The target is the bacterial very short patch repair endonuclease.

Target sequence: MADVFDRKKRSQIMASIRGSGTSIERSLSRLLRELGIKPRCHQKHLPGSPDFVLYRQKVIIFTNGCFWHGHEKCKRAVLPTTNRTFWEHKVSNNIRRDRRQCRLLRKMGWSVITFWSCKKISVQNFAARLRRVGVKISV

Starting minibinder sequence: SLEEALRIRAEMNNFSEEDFQKLLEMARILKEKYGFSDEEIVDKLDNMFEGLEEIAGGNHKKFIREFEILYEELKNA

Predicted complex (target, then binder):
């Protein structure tokens, strides 16, 4: 009984490890598809190379790795004790760059939404975030 | 670097040096065989650690055993 649960969970972990993209990227792709929205992905000509761009809606979506982007109060963002000064500087620079890129994109007329890789997101919550920035979501 | 990020994870999960080398080998396979970026690899391994914690329920020996099973599966795939 516990062995069946463990084996099934292990199999799910392995499938996730070998699957394309990050888990948050895959989740958002599925949610966008469920809402009938076709994004452009990983647009390198835009500041920050956004993970998803909704050109028609003028919305940019970033998916941030919690460690690399310094997610506050997150277990994944805990800095190591070795080379602490280096890691503090590295993450601080990433945070500053993220803020600057976000400001630049908004100045260009984009609405910018950020999701952290540690978050699980329902279609209802995702739709609410999109509606908040003016995206029309039909049922 | 990817190695530095993985060293952090190994420390946080109380990995031996031997287990850390297995973690590095997993990352190498994901990068070279599957073509994933460093950011993708870190995300995948963070999700793996979360799943291993769910299975192990706080039992470190079980956590390491389950990690070794996943490593062997990936290595032999």
């Amino acid at each position: 009984m516990a062995d069946v649960f463990d084996r099934k969970k292990r199999s799910q972990i392995m499938a996730s490890i070998r699957g394309s993209g990050t888990s948050i990227e895959r989740s958002l792709s599925r949610l966008l598809r469920e809402l009938g929205i076709k994004p452009r992905c990983h647009q390198k000509h835009l500041p920050g190379s956004p993970d998803f761009v909704l050109y028609r809606q003028k919305v940019i979506i970033f998916t941030n790795g919690c460690f690399w982007h310094g997610h506050e109060k997150c277990k994944r963002a805990v800095l190591p004790t070795t080379n602490r000064t280096f890691w503090e500087h590295k993450v601080s620079n990433n945070i500053r760059r993220d803020r600057r890129q976000c400001r630049l994109l908004r100045k260009m007329g984009w609405s910018v939404i950020t999701f952290w890789s540690c978050k699980k997101i329902s279609v209802q919550n995702f739709a609410a975030r999109l509606r908040r920035v003016g995206v029309k979501i039909s049922v | 670097s990817l190695e530095e990020a993985l060293r952090i994870r190994a420390e946080m999960n109380n990995f031996s040096e031997e287990d850390f080398q297995k973690l590095l080998e997993m990352a190498r396979i994901l990068k070279e065989k599957y073509g994933f970026s460093d950011e993708e690899i870190v995300d995948k391994l963070d999700n793996m650690f979360e799943g291993l914690e769910e299975i192990a329920g706080g039992n470190h020996k079980k956590f390491i055993r389950e990690f070794e099973i996943l490593y062997e599966e990936l290595k032999n795939a």

All the structures and outcomes here are computed predictions, and none has been measured.

Does S1D+K44Q impair binding to the target? Yes, predicted binding is impaired. The binder's Lys44, in helix 3, hydrogen-bonds to the backbone of target Ser16, Ile17, Gly19 and Gly21, while its Ser1 only grazes the target. Neutral glutamine may suit that backbone less well, but the variant has no reliable pose to show either substitution's role. The starting sequence remains the working design, which changes only when a round improves on it.

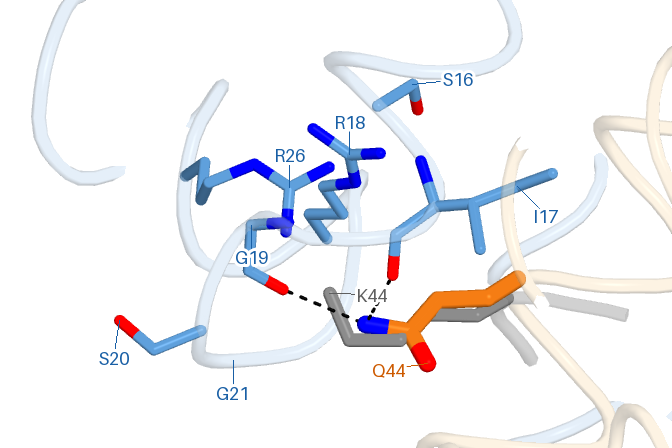
K44Q beside target Ser16 through Gly21, with the old side chain gray, the new one orange and target residues blue. Dashes in these pictures mark polar contacts in a single prediction; the text follows the consensus of the predictions, so the two can differ.

Is D43N+E73P something I'd regret ordering? Probably; modelled binding gets worse, with no dependable pose. Binder Asp43 had touched target Thr22 and hydrogen-bonded to the Ser23 backbone. Binder Glu73 hardly reaches the target, but a proline there could distort helix 4.

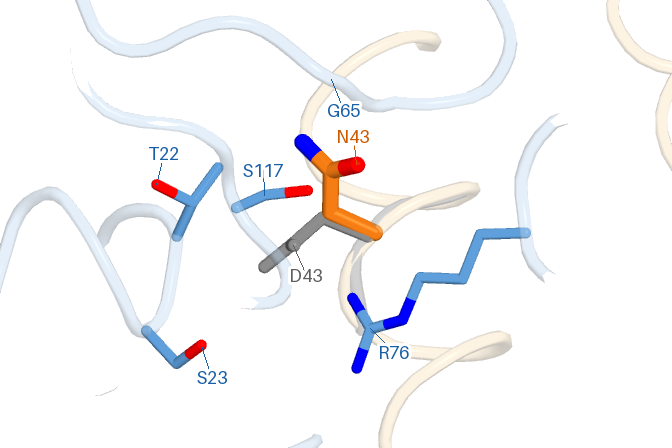
D43N, overlaid on the earlier pose, near target Thr22 and Ser23.

Does L70M make the association less stable? No, predicted stability is about the same. Methionine lies against target Arg10, Ile13 and Met14 just as leucine does, so either hydrophobic side chain seems to serve. The working design keeps Leu70.

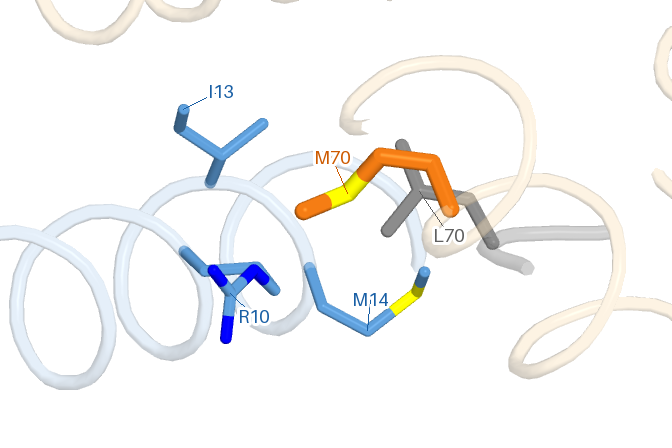
L70M with target Arg10, Ile13 and Met14.

Which way does affinity move with R9L+L30F? Downward, in the prediction. Binder Arg9 in helix 1 rests on target Phe67, and binder Leu30 in helix 2 on target Ile17. Shortening the first or enlarging the second could spoil the fit, but the variant's placement is too uncertain to tell.

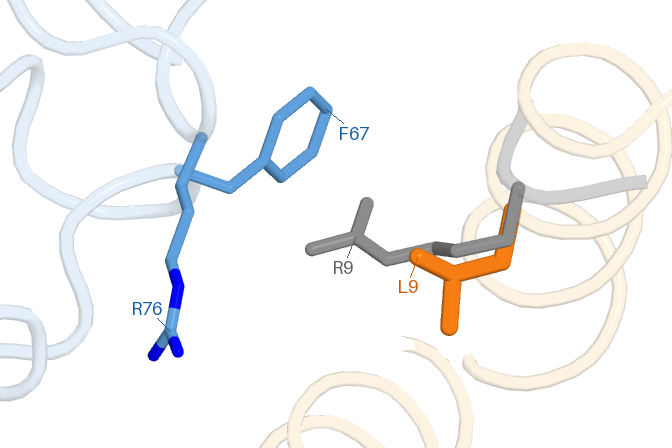
R9L near target Phe67 and Arg76.

Does L70K leave binding intact? No, it impairs predicted binding, and no convincing complex emerges. Since methionine is tolerated here, the likely trouble is charge: lysine would sit against the target's hydrophobic Ile13 and Met14 and beside its positive Arg10.

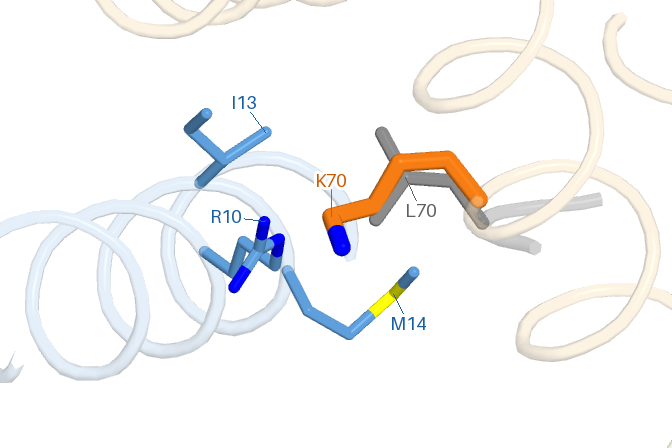
L70K with target Arg10, Ile13 and Met14.

Can you predict how I8F+N14R shifts affinity? In neither direction; computed affinity is about unchanged. In helix 1, binder Ile8 contacts target Phe67, Pro80 and Trp87, whereas phenylalanine contacts Val78 and Pro80, perhaps an even trade. Binder loop position 14 has no lasting contact before or after. Neither substitution is kept.

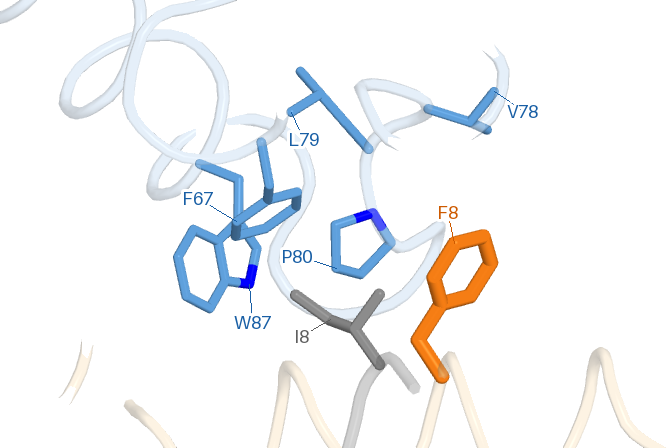
I8F among target Phe67, Val78, Pro80 and Trp87.

Does A5M impair binding? No; modelled binding is left intact, though no better. Methionine touches target Trp68, as alanine does, so the extra length finds no new partner. Meanwhile, binder Ile8 and Arg9 lose touch with target Phe67.

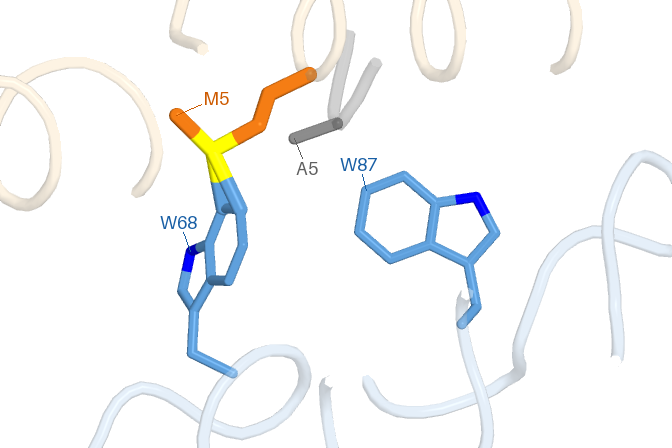
A5M beside target Trp68 and Trp87.

Would I regret ordering V42I? Not really; expected binding is about the same. Both side chains lean on target Trp68 from helix 3. Elsewhere, binder Glu4 and Glu54 gain polar contacts and Ala5 loses its packing, with no evident net benefit, so the binder keeps Val42.

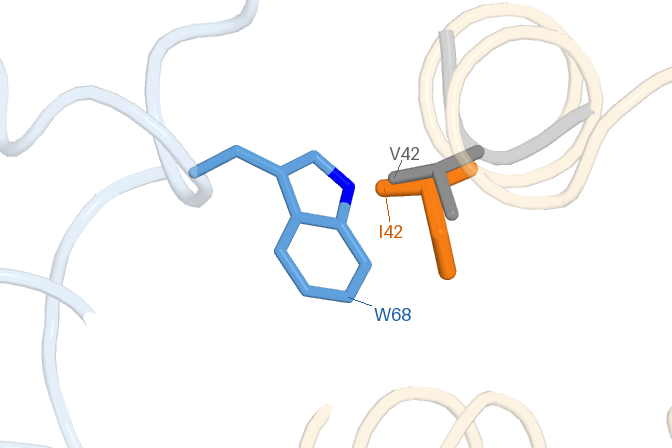
V42I next to target Trp68.

Does E11M+E66K make the association less stable? Yes, it is predicted to be less stable, and the pose becomes uncertain. Binder Glu66 in helix 4 forms a salt bridge with target Arg10, although it also lies near target Asp6. Lysine could suit the aspartate but would repel the arginine. Binder Glu11 only brushes target Pro80 and Thr82, yet its replacement may also contribute.

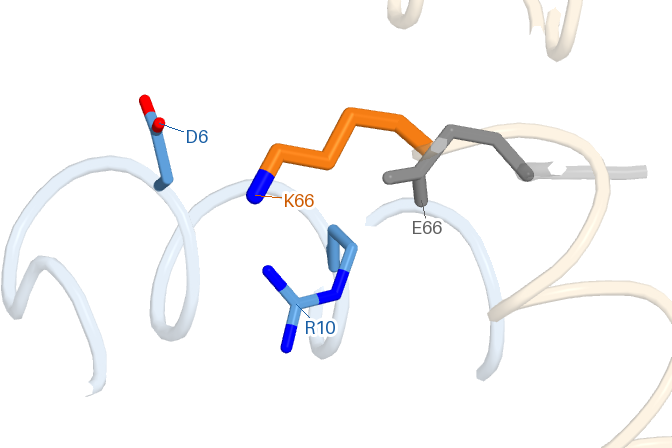
E66K with target Asp6 and Arg10.

Where does affinity go with F36H? Nowhere much; the prediction stays put. Phe36, in a binder loop, lies along target Arg18, Gly19 and Ser20. Histidine instead hydrogen-bonds to the backbone of target Ile17 and Gly19, while binder Lys44 loses its bond to that isoleucine. The exchange appears to balance out and is not kept.

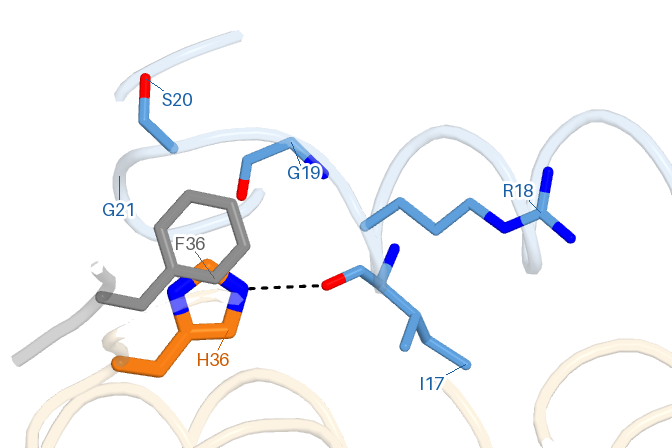
F36H alongside target Ile17 through Gly21.

Does E4D+I8M leave binding intact? Yes, and it improves predicted binding. Binder Glu4 simply rests on target Trp87, while the shorter aspartate hydrogen-bonds to target Asn83 and Trp87 and also touches Pro80. Binder Met8 keeps target Pro80 and trades Phe67 and Trp87 for Leu79. In helix 3, binder Asp38 now meets target Trp68, and binder Glu39 bonds to target His69. The new hydrogen bonds plausibly help, but this round cannot separate the substitutions. Both enter the working design.

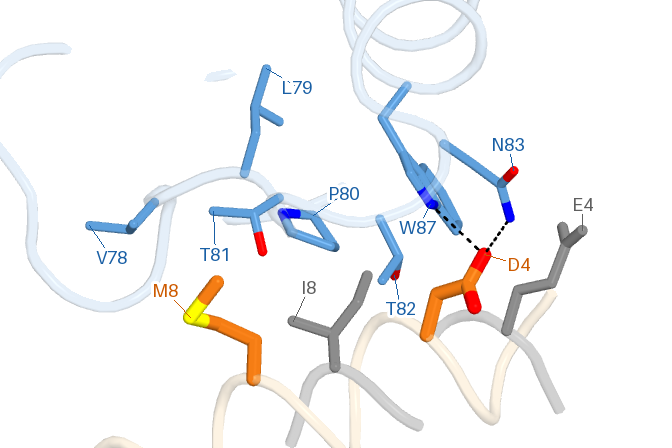
E4D+I8M with target Val78 through Asn83 and Trp87.

What shift in affinity would you predict for R9V+E39A? Downward; computed affinity drops, leaving no trustworthy pose. In the working design, binder Arg9 hydrogen-bonds to the backbone of target Arg76. Binder Glu39 bonds to the target's Gly65 backbone and His69 while lying against Trp68. Neither valine nor alanine has a side chain that can make those bonds, so either loss could matter.

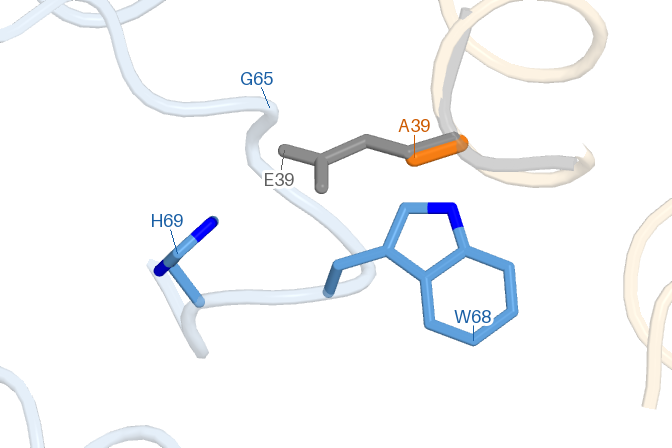
E39A, overlaid on the earlier pose, near target Gly65, Trp68 and His69.

Does E39D impair binding? Yes, modelled binding weakens. Aspartate keeps the charge but hydrogen-bonds to target Trp68 in place of Gly65 and His69. Binder Asp4 also loses its bonds to target Asn83 and Trp87. Charge alone seems insufficient at position 39, where glutamate's extra reach probably matters.

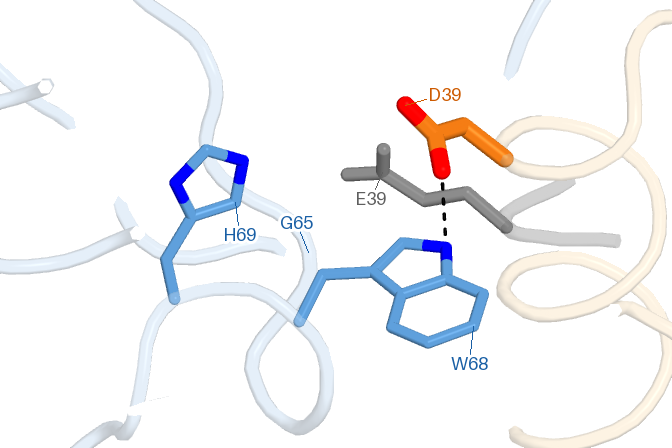
E39D with target Gly65, Trp68 and His69.

Is A5I an order I'd regret? No, it improves predicted binding greatly. Binder Ala5 by now touches only target Phe67, whereas isoleucine spans Phe67, Trp68 and Trp87. Its compact, branched shape probably fills this aromatic patch well. Size alone is an unlikely explanation, since methionine brought no gain in the starting design. Binder Glu39 loses its bond to target His69, but Ile5 joins the working design.

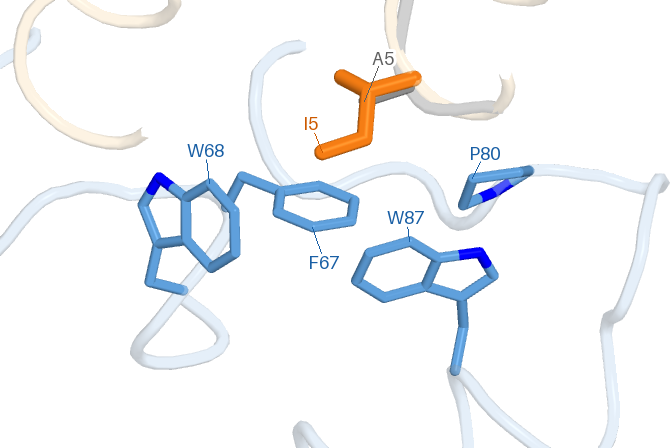
A5I among target Phe67, Trp68, Pro80 and Trp87.

Does M48L destabilize the association? No, computed stability is about the same. From helix 3, both side chains cover target Ile13 and Ile17, suggesting that this greasy surface accepts either shape. The binder keeps Met48.

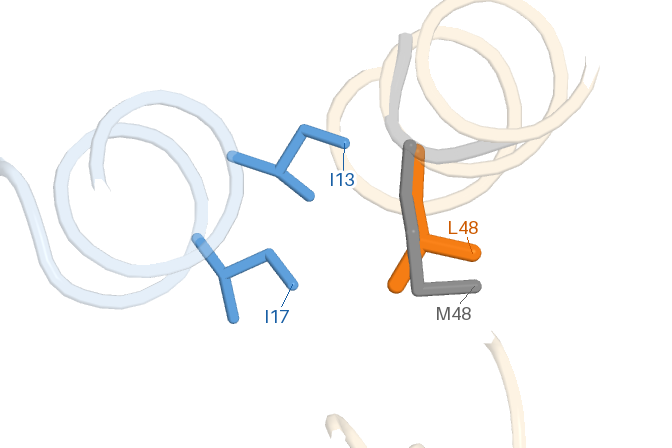
M48L against target Ile13 and Ile17.

Which direction does affinity take with M8I? Neither; predicted affinity holds roughly steady. Binder Met8 sits against target Val78, Leu79 and Pro80, which the restored isoleucine only skims. That packing seems dispensable here, hinting that Asp4 mattered more in the earlier pair, although the binder has since gained Ile5. Met8 stays in the working design.

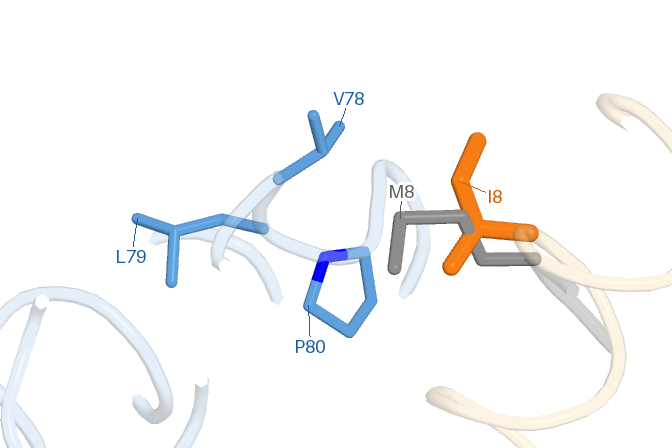
M8I beside target Val78, Leu79 and Pro80.

Does I5L+L52F leave binding intact? No, it impairs modelled binding. Leucine keeps target Phe67, Trp68 and Trp87 and adds Pro80, while binder Phe52 presses on target Ile13, which Leu52 scarcely reached. These added contacts don't explain the decline. Elsewhere, binder Arg9 and Leu70 lose their packing against target Arg76 and Arg10, respectively, so either substitution may disturb the wider fit.

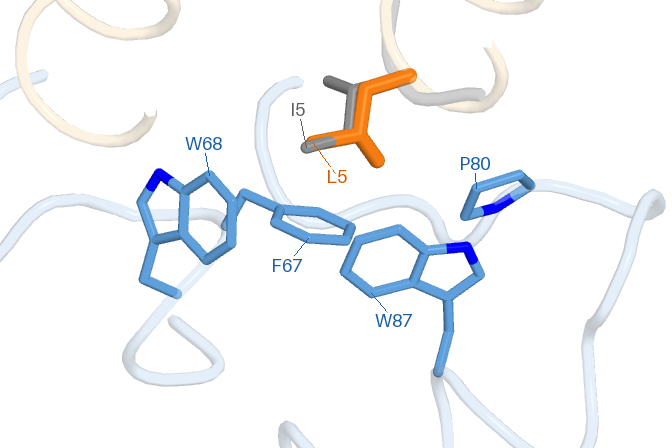
I5L among target Phe67, Trp68, Pro80 and Trp87.

Which way would you expect D43I+E68K to shift affinity? Upward; predicted affinity rises. Binder Ile43 gives up aspartate's hydrogen bond to the target Ser23 backbone but nestles against target Thr22, Gly65 and Ser117. Nearby, binder Asn47 gains a bond to target Ser23, and binder Glu39 regains target His69. Replacing a charge with close packing is a plausible reason. Binder position 68 makes no stable contact in either form, though an indirect effect remains possible. Both substitutions are carried forward.

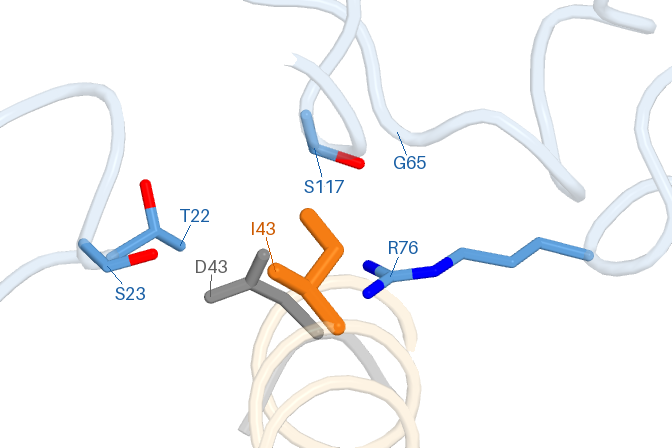
D43I with target Thr22, Ser23, Gly65 and Ser117.

Does K44N+E54F impair binding? Yes, predicted binding is severely impaired. Binder Asn44 bonds only to the target Ser23 backbone, abandoning lysine's network with Ser16, Ile17, Gly19 and Gly21. Binder Phe54 contacts target Phe5 and Lys9 but forfeits glutamate's salt bridge to that lysine. The lost polar interactions are the likely cost, though their shares cannot be separated.

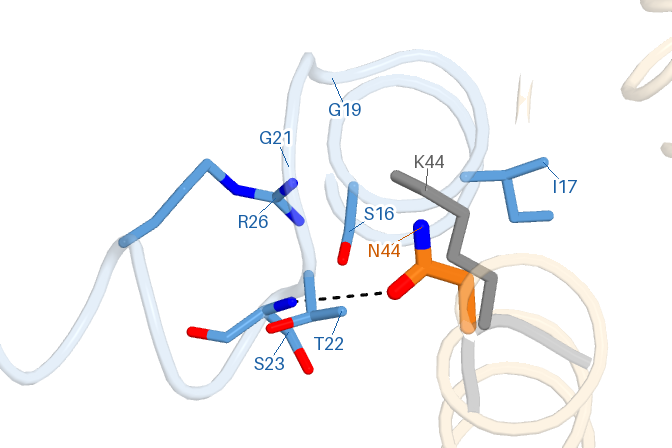
K44N near target Ser16, Ile17, Gly19, Gly21 and Ser23.

The best design overall carries E4D+A5I+I8M+D43I+E68K. It is predicted to bind far better than the start, with a confidently modelled interface.

Final sequence: SLEDILRMRAEMNNFSEEDFQKLLEMARILKEKYGFSDEEIVIKLDNMFEGLEEIAGGNHKKFIREFKILYEELKNA

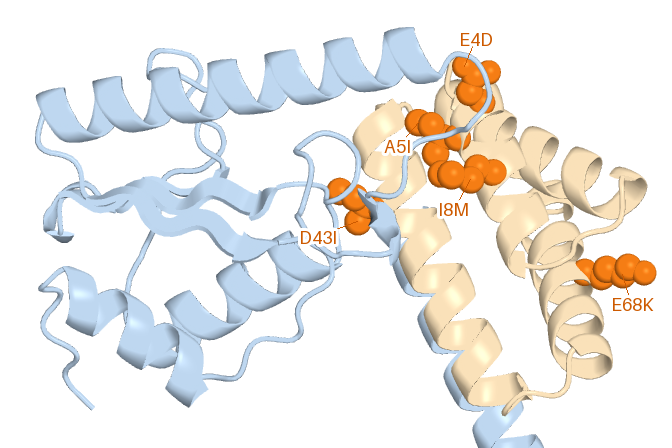
The final complex, with the target pale blue, the binder pale orange and side chains that differ from the start as orange spheres.

So what does this target want from a binder? The predictions most clearly favor isoleucine at binder position 5, against target Phe67, Trp68 and Trp87. They also favor glutamate over the shorter aspartate at 39, reaching target Gly65 and His69. With evidence only from paired substitutions, they support aspartate at 4 for hydrogen bonds to target Asn83 and Trp87, isoleucine at 43 for close packing, and lysine at 44 for the target backbone between Ser16 and Gly21. The same caveat applies to glutamates at 54 and 66, facing target Lys9 and Arg10.

Binder positions 48 and 70 accept either leucine or methionine against the target helix bearing Ile13, and positions 8, 36 and 42 tolerate the alternatives tried. The predictions argue against a positive charge at 70 or a shorter side chain at 39 and, more tentatively, against replacing the binder's Arg9 or Lys44, breaking its salt bridges, or putting proline in helix 4.